The surface this binder covers is a largely hydrophobic patch bordered by lysines, where the target's N-terminal region lies against a later helix. The target is a four helix bundle protein from Roseivirga, possibly one domain of it, and the binder is a 65-residue minibinder. All structures and effects on binding here are computed, not measured.

Target sequence: MALINKIEDLKVWQEARVLDKLVFEFLYNNSYLKDYDLKNQVNPASGSIMDNIAEGFGRGGNKEFRQFLTVARGFCAEVRSKVIRATDRNYTTIDQSNELLEKLELVTKMINGFIKYLYNTDLKGSKYKVEEEASDYGFDLKL

Starting binder: MESLYDRAARLLAELRASQPDSEAVEDVKINLDGYLAILGGAEAETNPDARREIEKILRWIDANQ

A model of the two together, with the target as the first chain:
Amino acid sequence: MALINKIEDLKVWQEARVLDKLVFEFLYNNSYLKDYDLKNQVNPASGSIMDNIAEGFGRGGNKEFRQFLTVARGFCAEVRSKVIRATDRNYTTIDQSNELLEKLELVTKMINGFIKYLYNTDLKGSKYKVEEEASDYGFDLKL
Amino acid sequence: MESLYDRAARLLAELRASQPDSEAVEDVKINLDGYLAILGGAEAETNPDARREIEKILRWIDANQ
Repeated sequence: MALINKIEDLKVWQEARVLDKLVFEFLYNNSYLKDYDLKNQVNPASGSIMDNIAEGFGRGGNKEFRQFLTVARGFCAEVRSKVIRATDRNYTTIDQSNELLEKLELVTKMINGFIKYLYNTDLKGSKYKVEEEASDYGFDLKL
Repeated sequence: MESLYDRAARLLAELRASQPDSEAVEDVKINLDGYLAILGGAEAETNPDARREIEKILRWIDANQ
């Protein structure tokens, strides 16, 4: 498998970035939405999905990566709850709400699959890849 | 047109339906789901290592029907 050396090449991070852009466009940058508490809560929560995926990637260990992915998944659940609240209060169109919820479902599915994949890699004796010499300089995400 | 990833996912879903208790089928699904999160379906067509691994999955599915 080719090495993924940069966070921007990781598909789950790319999809979390798309989700963050949609949250920004449909909720945070929505000048007709006057619920400032909701805006100020959902915006950092969506960013935290991206940031926790990136931090897990940067730590260099499958176990640490899984821990940060679990945190990212928690922020997905928070954003999902807030999107449903926004939908119930008619802050978003039905199309906007569906687009947000579909992207949330995709990102959550990808995070879950990645956590399971990293766990299976650990069971097959990949533990030392985290502590191998810096001469590798990148993750070896064996498929 | 159906990608290699999409074909593998479809055929594996059929196999899982016919063998719901198979640990081997579930292990293959875990690997396939990981490829989606890491590289995506479209990337499997252009990444030689990912393509090779998806093709191994396709051969395994074929052998286990």

At the start, binder helix 2 supplies the interface. Its I38 rests among target I4, L10, F114 and Y117, and A37 against target M110 and F114. Their backbones hydrogen-bond to those of target K11 and V12, respectively. Binder L36 meets target M110, D33 meets target G113, and I30 meets target K116 and N120. Each round edits the working design, meaning the best binder so far.

Problem 1. What do I38->E and L39->F, both in helix 2, do?

Solution. Predicted binding is reduced. I38 filled a hydrophobic cluster, while L39 only grazed target I4 and K11; the variant cannot be placed reliably. Burying a charged glutamate is the likely cost, though the edits are not separated.

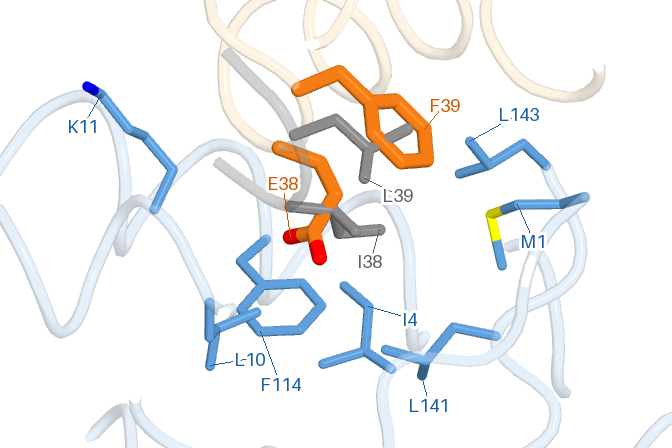
I38->E and L39->F overlaid on the earlier pose near target I4, L10 and F114, with old side chains gray, new ones orange and target residues blue. Each close-up shows one of several predicted models, with close polar atoms joined by dashes; the discussion ignores those that don't recur across predictions.

Problem 2. What if I38->E comes with E53->I in helix 4?

Solution. Again, predicted binding is reduced. E53 had no lasting contact to lose, and no dependable pose emerges, so suspicion falls on the shared glutamate at 38.

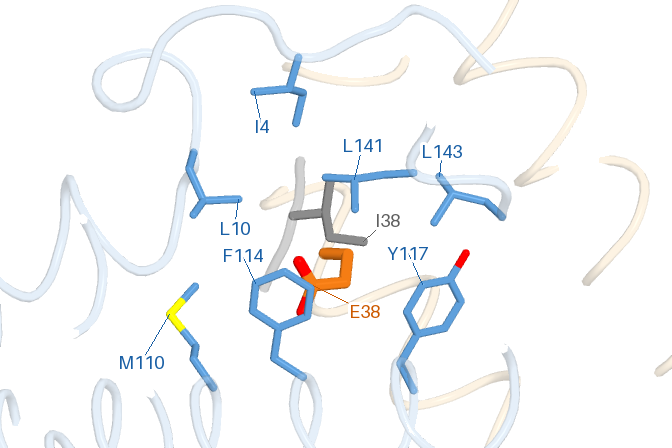
I38->E overlaid on the earlier pose, with target L10, F114 and Y117.

Problem 3. How does helix 2 take D33->A and I38->Y?

Solution. The pair reduces predicted binding. D33 lay against target G113, and the new contacts are uncertain. Tyrosine, larger than isoleucine and polar at its tip, may fit the cluster poorly.

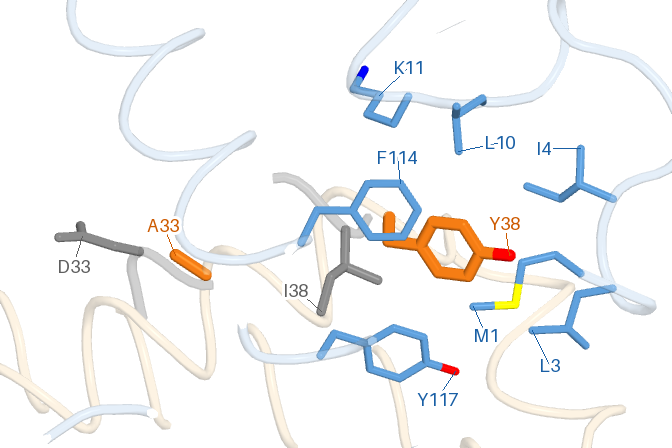
I38->Y and D33->A, with target I4, L10, F114 and Y117.

Problem 4. What follows from L4->D in helix 1 and E53->R in helix 4?

Solution. Predicted binding is greatly improved, and both edits enter the working design. Where E53 made no stable contact, R53 hydrogen-bonds to the backbone of target Y137 and G138 and lies against target Y137 and F139. Arginine's reach and hydrogen-bond donors plausibly suit this C-terminal tail. Binder D4, like the leucine before it, stays off the target, though it could act indirectly. Binder E43 also settles against target K11, near the like-charged target E15.

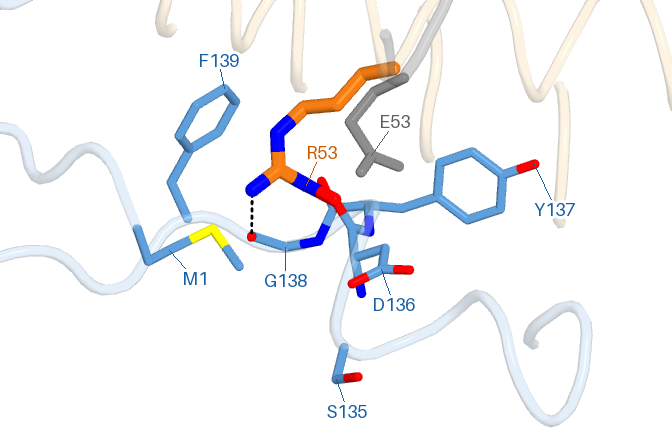
E53->R, with target Y137, G138 and F139.

Problem 5. What happens with I30->V and L39->V in helix 2?

Solution. Predicted binding is sharply reduced. I30 lay across target K116, Y117 and N120, and L39 against target F139. The variant finds no convincing pose; valine, one carbon smaller, may fall short at either site.

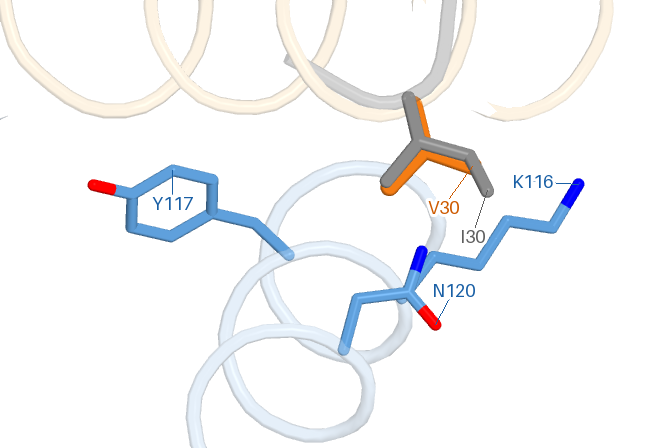
I30->V, with target K116, Y117 and N120.

Problem 6. How do D27->V and L39->E, along the same helix, fare?

Solution. They greatly reduce predicted binding. D27 leaned on target Y128 and L39 on target F139, but their replacements cannot be located with confidence. A carboxylate is probably a poorer neighbour for phenylalanine than leucine is.

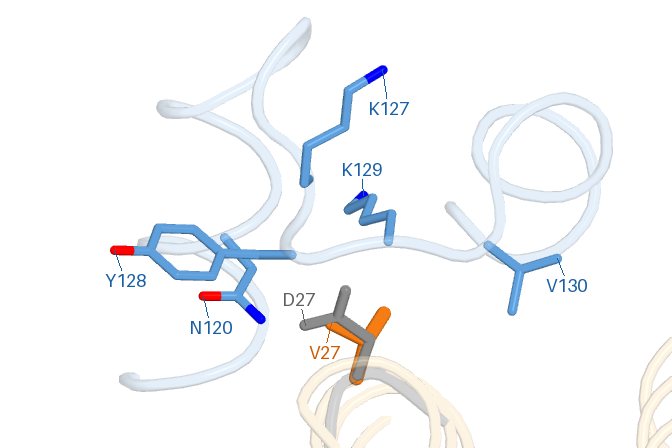
D27->V overlaid on the earlier pose, with target N120, K127 and Y128.

Problem 7. What about E43->S in helix 3 with R53->M in helix 4?

Solution. Predicted binding is much reduced, leaving the pose unsettled. Serine cannot keep the salt bridge from E43 to target K11, and methionine cannot donate arginine's hydrogen bonds to the target's tail. Either loss could matter.

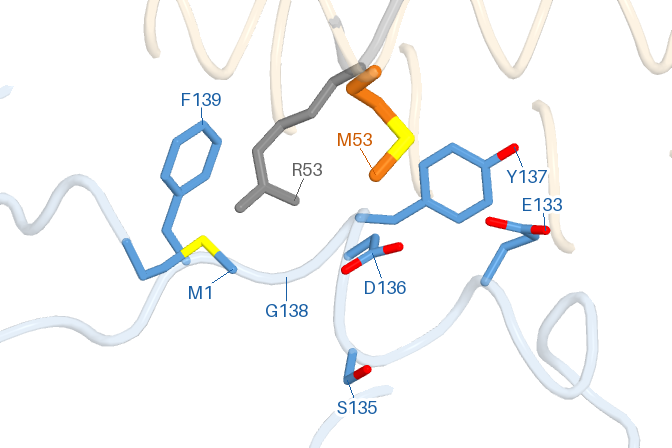
R53->M overlaid on the earlier pose, with target Y137, G138 and F139.

Problem 8. Where do N31->I in helix 2 and R52->H in helix 4 lead?

Solution. To strongly reduced predicted binding, with no trustworthy pose. N31 rested on target Y137 and R52 merely brushed target M1. These modest contacts do not explain so large a drop.

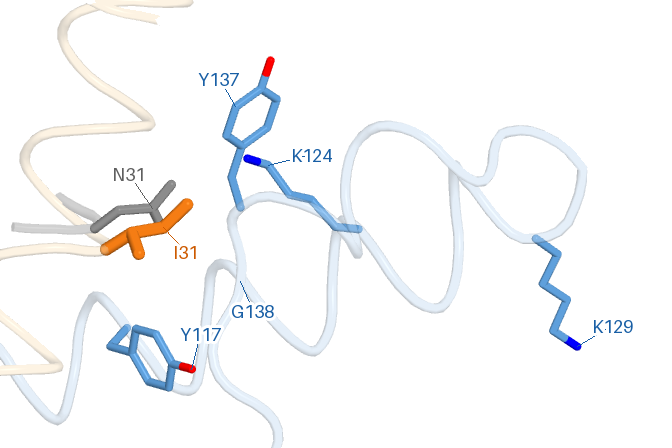
N31->I, with target Y117, K124 and Y137.

Problem 9. What comes of G34->L and A37->F in helix 2?

Solution. Predicted binding is greatly reduced. G34 skimmed target G113 and Y117, while A37 sat close enough to bond with the backbone of target V12. No clear pose results; the added bulk may hold the helix away.

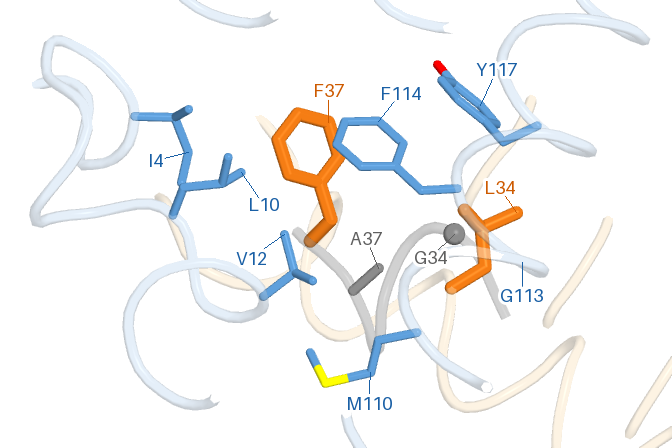
A37->F and G34->L, with target V12, M110, G113 and F114.

Problem 10. How does helix 4 respond to R53->E and I57->A?

Solution. Predicted binding is heavily reduced, and the binder's placement becomes doubtful. Glutamate cannot reproduce arginine's bonds to the target's tail. I57 only grazed target Y137, but shortening it might loosen the binder's own packing, so neither edit can be blamed alone.

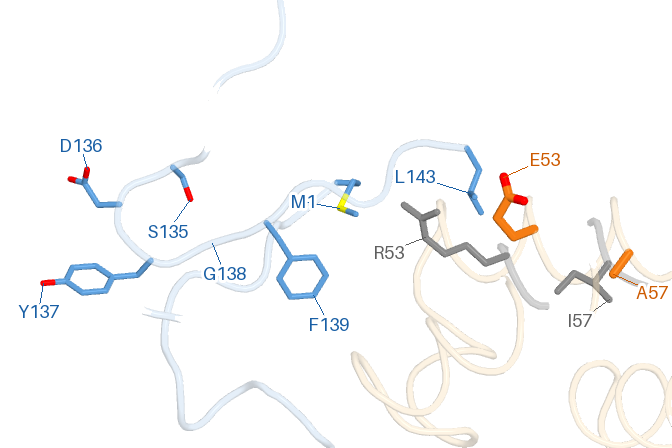
R53->E and I57->A, with target Y137, G138 and F139.

Problem 11. What is the effect of G34->F and I38->W in helix 2?

Solution. A large reduction in predicted binding. I38 nestled in its cluster, by now joined by target F139, and G34 lightly met target G113 and Y117. The new arrangement is unclear, but aromatic rings may overfill this space.

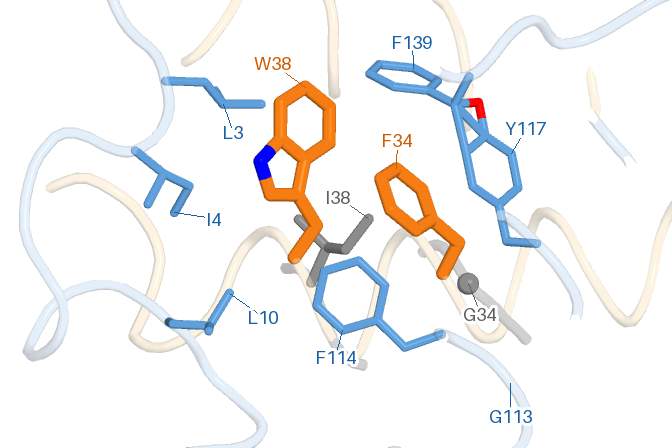
I38->W and G34->F, with target L10, G113, F114 and Y117.

Problem 12. What do D33->E in helix 2 and D49->A in helix 4 bring?

Solution. Predicted binding is steeply reduced, without a reliable pose. D33 just reached target G113, and D49 lay on target A2. One edit lengthens an acid and the other removes one, but the contacts offer no clear cause.

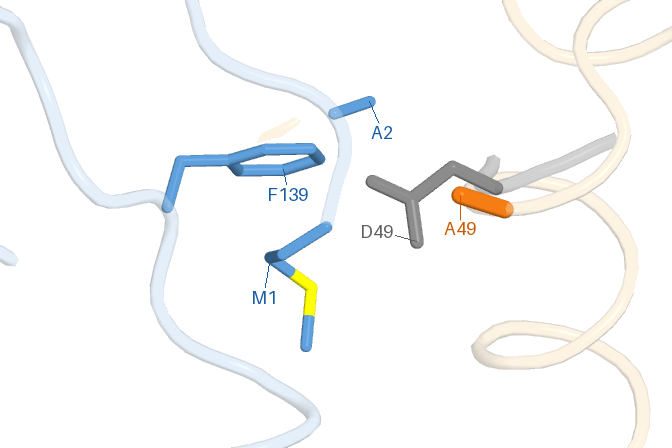
D49->A overlaid on the earlier pose, with target M1, A2 and F139.

Problem 13. What if L39->F in helix 2 accompanies R53->E in helix 4?

Solution. Predicted binding is improved, and both edits are kept. The pose shifts: L39 and R53 engaged the target's tail, whereas F39 and E53 both lie against target L3. The larger ring may favor this alternative hydrophobic contact, making arginine dispensable. Each edit appeared in a losing pair, in rounds 1 and 10, so a pair's result is no verdict on its members.

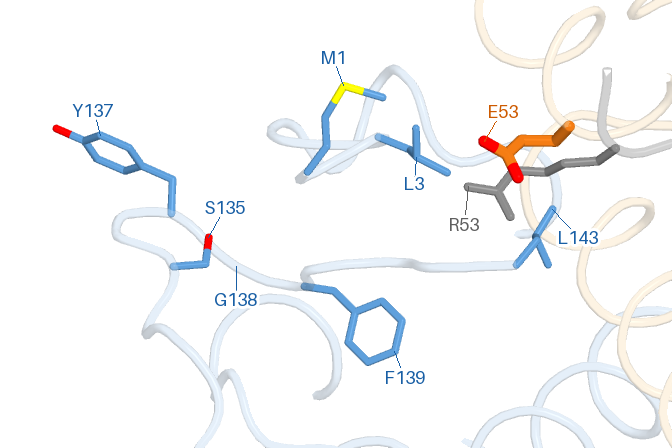
R53->E, with target L3, Y137 and F139.

Problem 14. How do the helix 2 neighbours L36->F and A37->F perform?

Solution. They sharply reduce predicted binding. Both old residues touched target M110, and A37 also target F114. With no firm pose to inspect, crowding near the backbone bond to target V12 is a reasonable guess.

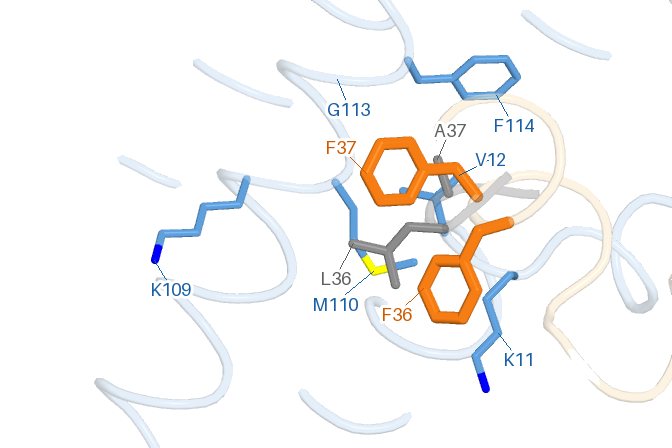
A37->F and L36->F, with target V12, M110 and F114.

Problem 15. And A37->F with D27->T, earlier in that helix?

Solution. Predicted binding is again much reduced, and the pose is uncertain. D27 only skirted target N120 and K124, so replacing the closely fitted A37 seems the likelier cause.

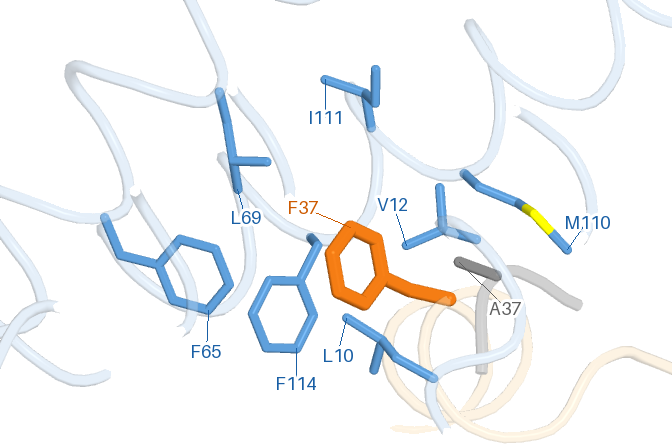
A37->F, with target V12, M110 and F114.

Problem 16. What results from I38->T in helix 2 and E53->A in helix 4?

Solution. Predicted binding is strongly reduced. I38 contacted its usual cluster plus target L141, and E53 contacted target L3. The variant has no settled placement; threonine branches like isoleucine but is probably too small and polar here.

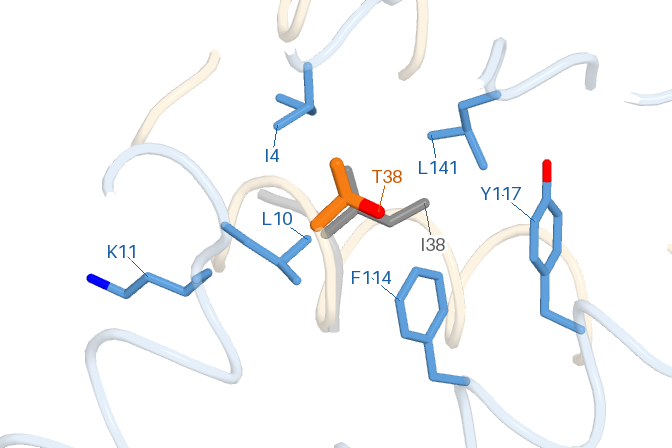
I38->T, with target I4, L10, F114 and Y117.

Problem 17. What happens with L36->H in helix 2 and N64->L in helix 4?

Solution. The pair improves predicted binding and joins the working design. H36 lies against target M110 as leucine did, and position 64 stays clear of the target. Elsewhere, binder D27 gains a salt bridge to target K124 and N31 meets target Y117, while E43 loses its packing against target K11. Histidine may suit a partly exposed site, and leucine favors helices more than asparagine does, but neither effect is isolated.

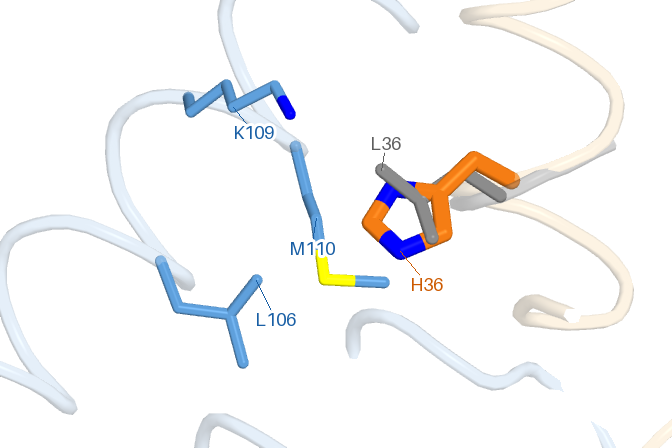
L36->H, with target L106, K109 and M110.

Problem 18. How does I38->T in helix 2 fare with E53->D in helix 4?

Solution. Predicted binding is greatly reduced. In a shifted pose, T38 keeps the backbone bond to target K11 and touches target I4 and F139, but loses target L10, F114 and Y117. D53 gives up glutamate's faint contact with target L3. The backbone bond apparently cannot make up for lost hydrophobic packing.

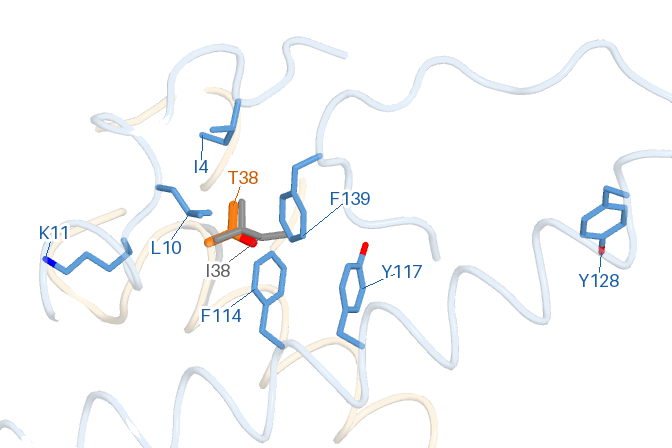
I38->T, with target I4, K11, F114 and F139.

Problem 19. What do A37->F in helix 2 and G40->Q in the following loop do?

Solution. Predicted binding is heavily reduced, and no credible pose remains. A37 bonded to target V12 and rested on target F114, while G40 brushed target K11. Phenylalanine probably crowds the site again, and losing glycine may also strain the loop.

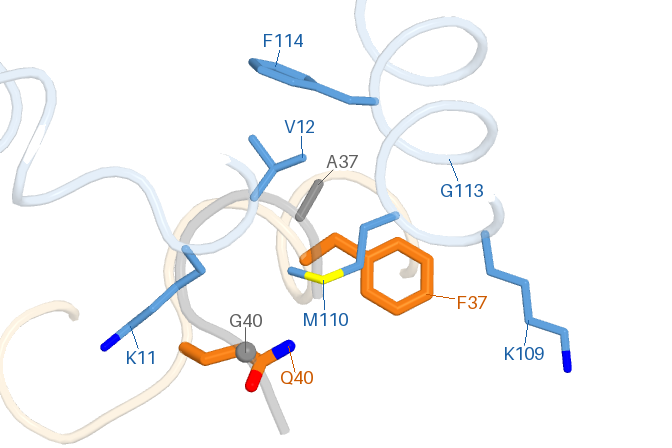
A37->F and G40->Q, with target K11, V12 and F114.

The best design is the one from round 17. It carries L4->D, L36->H, L39->F and N64->L, with position 53 back at glutamate. Its interface is confidently modelled, and predicted binding is greatly improved over the start.

Final binder: MESDYDRAARLLAELRASQPDSEAVEDVKINLDGYHAIFGGAEAETNPDARREIEKILRWIDALQ

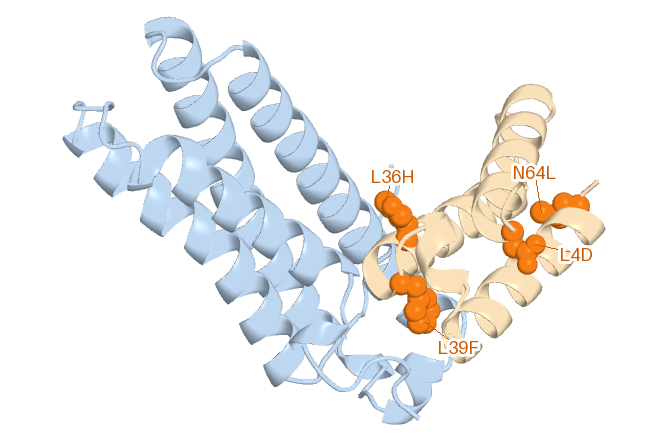
The final complex, with the target pale blue, the binder pale orange and side chains that differ from the start as orange spheres.

The predictions favor a helix lying close enough for binder positions 37 and 38 to hydrogen-bond with the backbone of target V12 and K11. They favor small alanine at 37, and isoleucine at 38 to fit among target I4, L10, F114 and Y117. Around this center, the best design keeps glycine at 34 and sets I30 against target K116, Y117 and N120, N31 against target Y117, D33 against target G113, H36 against target M110 and F39 against target I4. At the edges, acidic D27 and E43 form salt bridges with target K124 and K11, and D49 meets target L3. The preference at 53 appears to depend on context: arginine alongside L39, glutamate alongside F39.

Because edits came in pairs, each preference is an inference. The most consistent predictions argue against bulk at binder positions 34 and 37, and against charged, polar or large aromatic replacements for I38.